Changing a nanobody against a DUF3833 protein

The surface this nanobody covers is built mostly from β-strands of its target, a DUF3833 domain-containing protein from Pseudomonadota. It offers a stretch rich in charged and polar side chains next to a patch of aromatic and aliphatic ones. All the structures and binding outcomes described here come from computation, and none has been measured.

Target sequence: MAGCAGPVPADYASQTPQLDLKQYFNGKLLAHGIVTDRSGQVMQRFTVQLTGTWLGDTGTLDEQFSYADGRKETRIWTLQRGADGRYTGRAADVLGDAQGQAAGNALNWRYTLRVPLDGRTWEVDFDDWMFLVDEQVMLNRAVMSKFGIRLGEVLLSFQRLPG

Starting nanobody: QVQLQESGGGSVQPGGSLTLSCAASGYTFSLYNTGWFRQAPGKENEGVAAISSNGGTTTYADSVKGRFTISRDNAKDTVYLRMNSLKPEDTAIYYCASRYALPYFPSKYDYWGQGTQVTVSS

Residues are numbered sequentially along each chain, without an antibody numbering scheme. Each mutant is made from the baseline, the best design up to that point, and compared with it.

1. What does L102I do in CDR3? The binder's Leu102 rests against the target's Val115 and makes a backbone hydrogen bond to Glu73. The mutant is more likely to bind, by the model, and becomes the baseline. Ile102 keeps both contacts and also reaches the target's Leu113. Isoleucine is just as nonpolar as leucine but branches closer to the backbone, which probably fits this spot better.

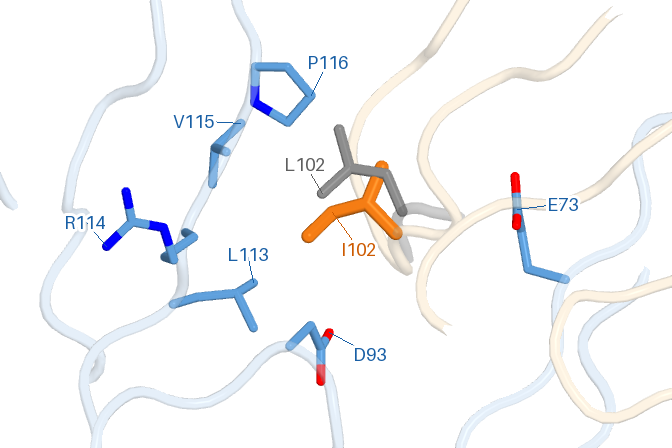
L102I near the target's Glu73, Leu113 and Val115, with the old side chain gray, the new one orange and target residues blue. Here and below, any dashes link polar atoms that lie close in one sampled model; the discussion ignores those that don't recur across predictions.

2. What happens when R99V, I102F and P106Q are combined in CDR3? The binder's Arg99 forms a salt bridge with the target's Glu73, hydrogen-bonds to the backbone of Lys72 and lies against Arg71. Ile102 meets Glu73, Leu113 and Val115, while Pro106 only grazes Gln44 and Arg71. By the model, binding becomes far less likely, so the baseline stays. No reliable pose emerges. Valine cannot replace arginine's polar bonds, a plausible cause, but the bulkier Phe102 or the loss of a rigid proline could also matter.

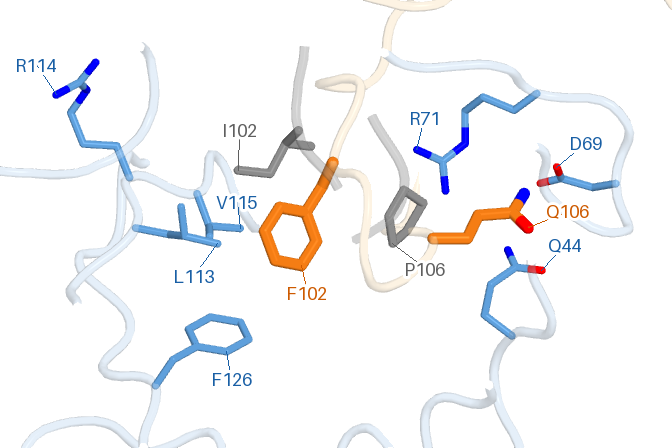
I102F and P106Q, with the target's Gln44, Arg71, Leu113 and Val115.

3. How does S52T fare in CDR2? The binder's Ser52 makes only faint contact with the target's Thr74. The model finds this mutant more likely to bind, and the change is carried forward. Thr52 nestles against the target's Lys72, Glu73 and Thr74. Threonine retains the hydroxyl and adds a methyl group, which seems to fill space along this strand while staying compatible with its polar side chains.

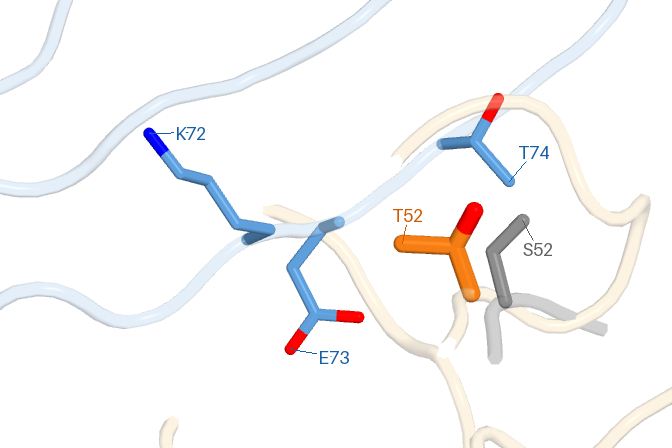
S52T beside the target's Lys72, Glu73 and Thr74.

4. What comes of N33S, T52S and F105M together? In CDR1, the binder's Asn33 hydrogen-bonds to the target's Glu73, and in CDR2, Thr52 lies along Lys72 to Thr74. Phe105 of CDR3 sits among the target's Leu113, Val115, Val124, Phe126 and Met144. This mutant is much less likely to bind, by the model, and is dropped. Its position on the target is uncertain. T52S reverses a favorable change, Ser33 may be too short to reach Glu73, and methionine lacks the broad face of a ring, but their shares cannot be separated.

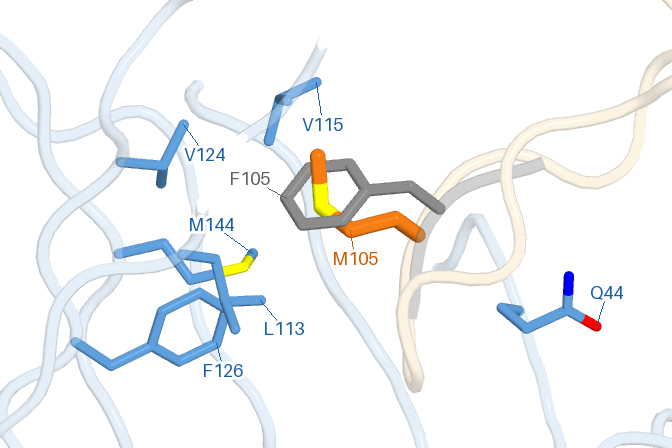
F105M among the target's Leu113, Val115, Val124, Phe126 and Met144.

5. What is the effect of Y100N, I102L and P106L, all in CDR3? The binder's Tyr100 leans on the target's Pro116, Ile102 touches Glu73, Leu113 and Val115, and Pro106 brushes Gln44 and Arg71. The modelled likelihood of binding falls sharply, and the baseline is kept. The model cannot place the mutant with confidence. Leu102 was compatible with a pose in the starting design, so the reversal alone is an unlikely explanation. Losing the tyrosine ring or the proline's restraint on the loop may contribute.

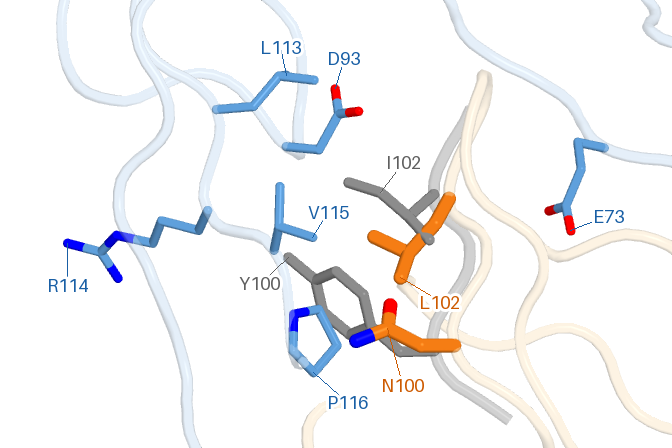
I102L and Y100N near the target's Glu73, Leu113, Val115 and Pro116.

6. What about Y100G alone, which removes the binder's ring from the target's Pro116? Binding is less likely, by the model, and the change is not adopted. Gly100 hardly meets Glu73 or Pro116, and the binder's Tyr32 takes over the packing on Pro116. The binder gains hydrogen bonds from Thr52 to the target's Thr74 and from the Ile102 backbone to Arg71, but Asn54 stops packing on Thr74 and Pro103 on Arg75. In this setting, the rearrangement apparently falls short of replacing the tyrosine.

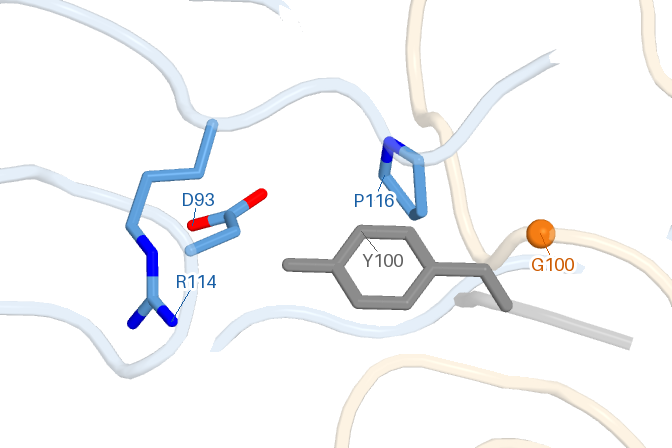
Y100G, with the target's Asp93, Arg114 and Pro116.

7. How does a mutant with N54V, A101V and S107T compare? The binder's Asn54, in CDR2, touches and hydrogen-bonds to the target's Thr74, while Ala101 and Ser107 in CDR3 just skim Glu73. The model rates it far less likely to bind, leaving the baseline in place. Val54 contacts the target's Thr74 and Ile76 without the hydrogen bond, and Val101 and Thr107 make only slight contact. The binder's Tyr100 picks up the target's Arg114, but Asn33 loses its bond to Glu73, and Thr52 and Thr57 leave Lys72. A looser hold on the polar strand is a likely reason, though no single change can be blamed.

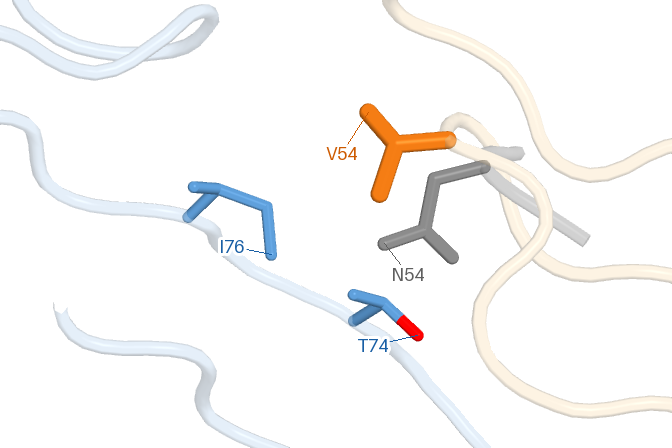
N54V next to the target's Thr74 and Ile76.

8. What follows from G56M, Y104F and F105K? Gly56 in the binder's CDR2 scarcely touches the target's Gln64. Tyr104 packs against Val35, Phe46, Phe65, Phe126 and Val154, with a hydrogen bond to Arg75 and a backbone bond to Tyr67, and Phe105 fills the neighboring nonpolar patch. Binding is far less likely, by the model, and all three changes are discarded. There is no dependable pose to inspect. Placing a charged lysine among nonpolar side chains is probably costly, although the missing tyrosine hydroxyl and the added bulk at 56 remain possible causes.

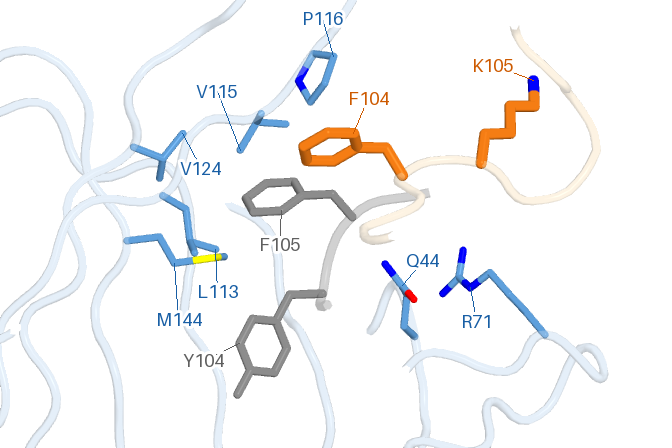
Y104F and F105K, laid onto the baseline's pose, with the target's Leu113, Val115, Val124 and Met144.

9. What does T52P do where the binder's threonine lies along the target's Lys72, Glu73 and Thr74? It makes the nanobody much less likely to bind, by the model, so threonine stays. Pro52 contacts only Thr74, and the binder also loses the packing of Asn54 on Thr74 and of Thr57 on Lys72. Proline has no hydroxyl or backbone NH and restricts the chain, so it may distort the way CDR2 meets the strand.

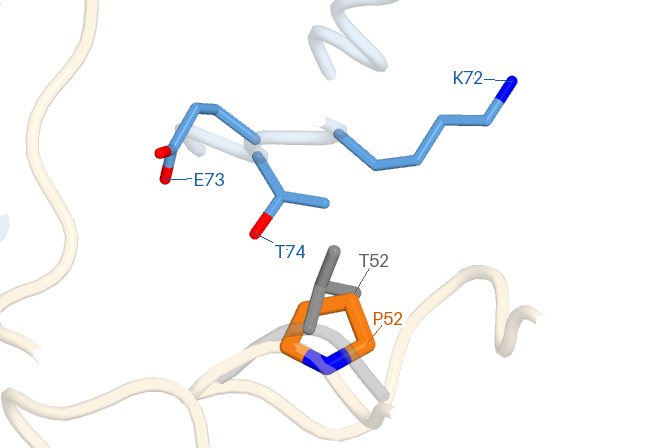
T52P alongside the target's Lys72, Glu73 and Thr74.

10. How do N33A, T57S and R99K act together? The binder's Asn33 and Arg99 both bond to the target's Glu73. Arg99 also holds the Lys72 backbone and sits close to the like-charged Arg71, while Thr57 in CDR2 rests on Lys72. The model puts this mutant far below the baseline in likelihood of binding, and it is set aside. Ala33 has no lasting contact, Ser57 grazes Gln64 and Lys72, and Lys99 only brushes Arg71 and Glu73. Losing both side-chain bonds to Glu73 probably matters most. Here lysine keeps arginine's charge without reproducing its bonds.

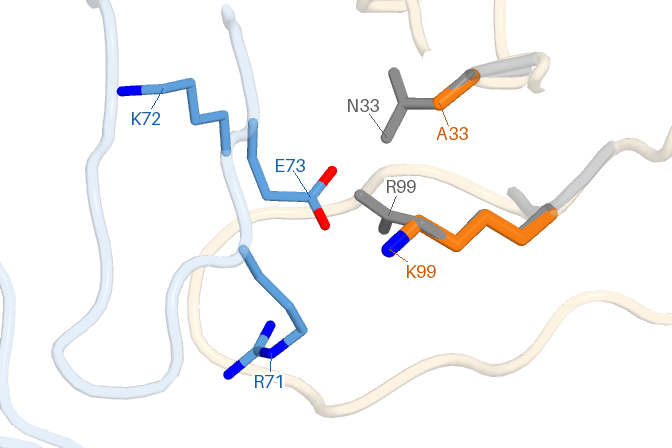
R99K and N33A near the target's Arg71, Lys72 and Glu73.

11. What results from combining L31W, Y100G and I102S? The binder's Leu31, in CDR1, touches the target's Ala92, Tyr100 covers Pro116, and Ile102 meets Leu113 and Val115 while its backbone bonds to Glu73. This mutant is more likely to bind, by the model, and all three changes enter the baseline. Trp31 lies against the target's Arg114, a pairing that suits an aromatic ring. Ser102 keeps the backbone bond but gives up the nonpolar contacts, and Gly100 has little contact. The binder's Tyr32 settles on Pro116, Thr52 bonds to Thr74 and the Pro103 backbone bonds to Tyr67, while Asn54 stops packing on Thr74. Since Y100G alone was unfavorable, the gain presumably depends on one or both of its companions.

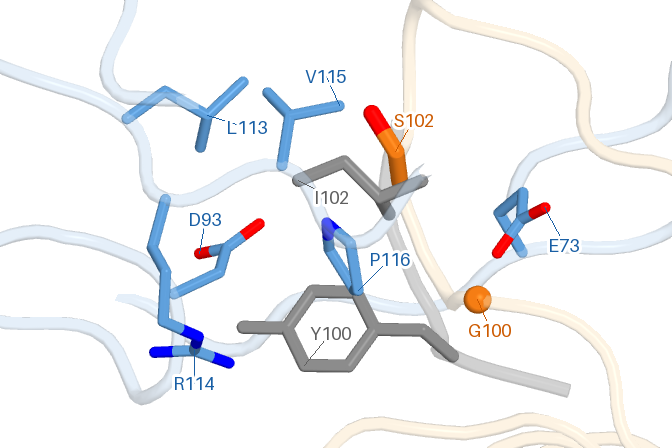
I102S and Y100G, with the target's Glu73, Leu113, Val115 and Pro116.

12. What does T57G do in CDR2, where the binder's threonine rests on the target's Lys72? By the model, the nanobody is now more likely to bind, and this mutant takes over as the baseline. Gly57 lightly touches Gln64 and Thr74. The binder loses Tyr104's backbone bond to Tyr67 and Pro106's packing on Arg71, and Arg99 ends up near the like-charged Arg71. These contacts do not explain the gain, though glycine may let the loop adopt a more comfortable shape.

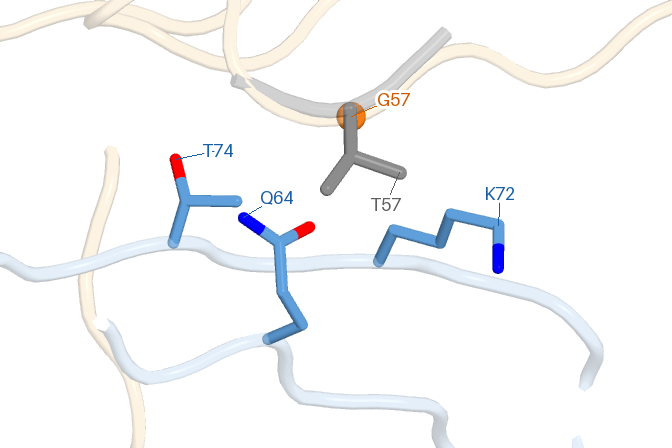
T57G near the target's Gln64, Lys72 and Thr74.

13. How does F105L compare, given that the binder's phenylalanine touches the target's Leu113, Val115, Val124, Phe126 and Met144? The mutant is about as likely to bind as before, by the model, and the baseline keeps Phe105. Leu105 holds on to Val115, Val124 and Met144 but no longer reaches Leu113 or Phe126. The binder's Tyr104 also loses Val35, and Pro106 loses Gln44. A sizeable nonpolar side chain seems able to serve here without being aromatic.

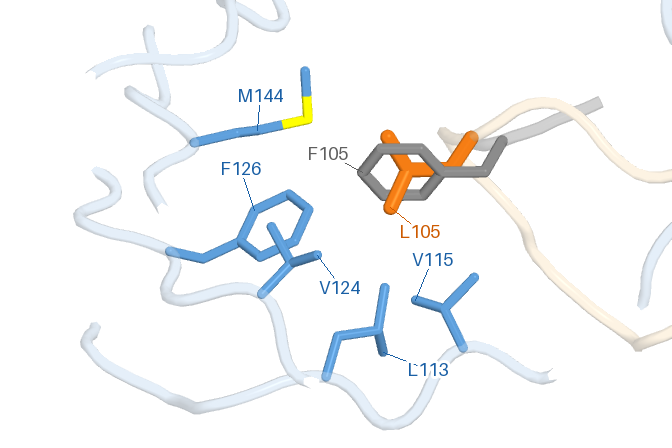
F105L among the target's Leu113, Val115, Val124, Phe126 and Met144.

14. What happens with G100V, at a binder position that only skims the target's Glu73 and Pro116? Binding becomes much less likely, by the model, and glycine is retained. Val100 packs on Pro116, and the binder's Tyr32 no longer does. Thr52 loses its hydrogen bond to Thr74 and Phe105 its contact with Leu113, although Asn54 regains packing on Thr74. Size alone is an unlikely reason, since tyrosine did better than glycine earlier. Valine's branching near the backbone may disturb the loop arrangement of this baseline.

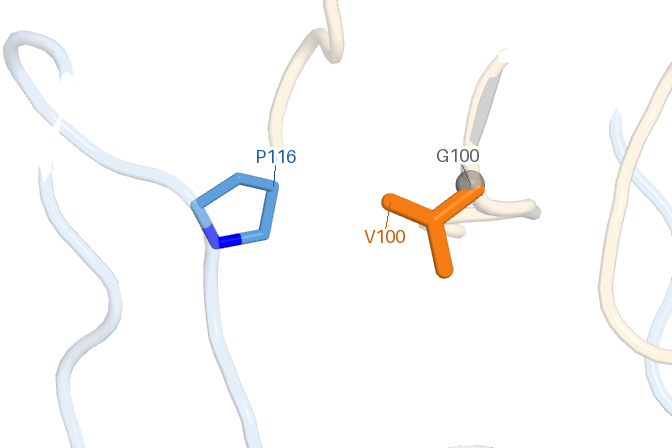
G100V beside the target's Pro116, with the baseline binder laid onto the new pose.

15. What is the effect of Y111P near the end of CDR3? The binder's Tyr111 makes only glancing contact with the target's Gly119. The model judges the mutant less likely to bind, so it goes no further. Pro111 has no persistent target contact, and the binder's Asp110 is no longer close to the target's Asp118. Easing that repulsion should help, so the contacts leave the result unexplained. Proline may strain the base of the loop.

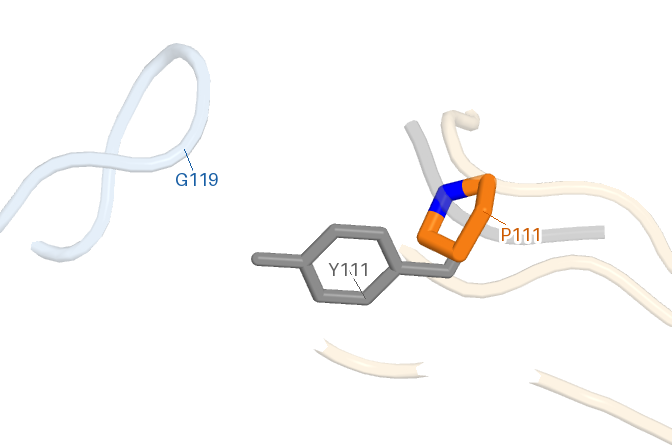
Y111P near the target's Gly119.

16. What does F105E do where the binder's ring sits among the target's Leu113, Val115, Val124, Phe126 and Met144? The mutant is far less likely to bind, by the model, and the baseline stands. No trustworthy pose is found. Burying a carboxylate among these side chains would strip away its water without offering a partner, which plausibly explains why glutamate fares so differently from leucine.

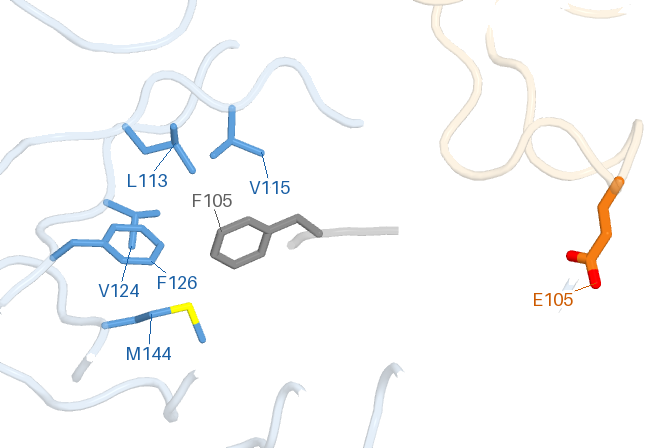
F105E, laid onto the baseline's pose, with the target's Leu113, Val115, Val124, Phe126 and Met144.

The best design overall is mutant 12, which differs from the start by L31W, S52T, T57G, Y100G and L102S. The model finds it far more likely to bind than the starting nanobody and is confident of its interface.

Final nanobody: QVQLQESGGGSVQPGGSLTLSCAASGYTFSWYNTGWFRQAPGKENEGVAAITSNGGGTTYADSVKGRFTISRDNAKDTVYLRMNSLKPEDTAIYYCASRGASPYFPSKYDYWGQGTQVTVSS

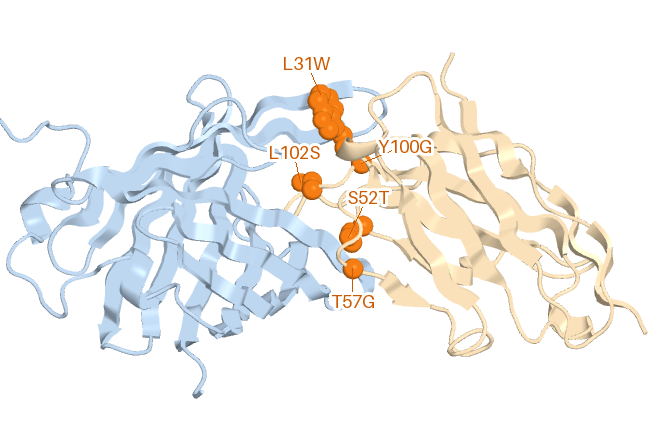
The whole final complex, with the target pale blue, the binder pale orange and the side chains that differ from the start as orange spheres.

The predictions favor a binder that serves both parts of this surface. On the nonpolar part, the binder's Pro103 and Tyr104 cover the target's Phe65 and its surroundings, and Tyr104 also bonds to Arg75. Binder position 105 needs a sizeable nonpolar side chain, with phenylalanine and leucine about equal. On the target's polar strand, Lys72 to Thr74, the predictions favor threonine at binder position 52 and keeping the bonds made by Asn33, Asn54, Arg99 and the backbone of 102, though changes at 33, 54 and 99 were tried only in combination.

Around these positions, the favored binder has glycine at 57 and carries Trp31, Gly100 and Ser102 as a set, with Trp31 on the target's Arg114 and Tyr32 on Pro116. The predictions argue against a charge at 105, proline at 52 or 111, valine at 100 in this setting, and combinations that weaken the hold on the target's Glu73.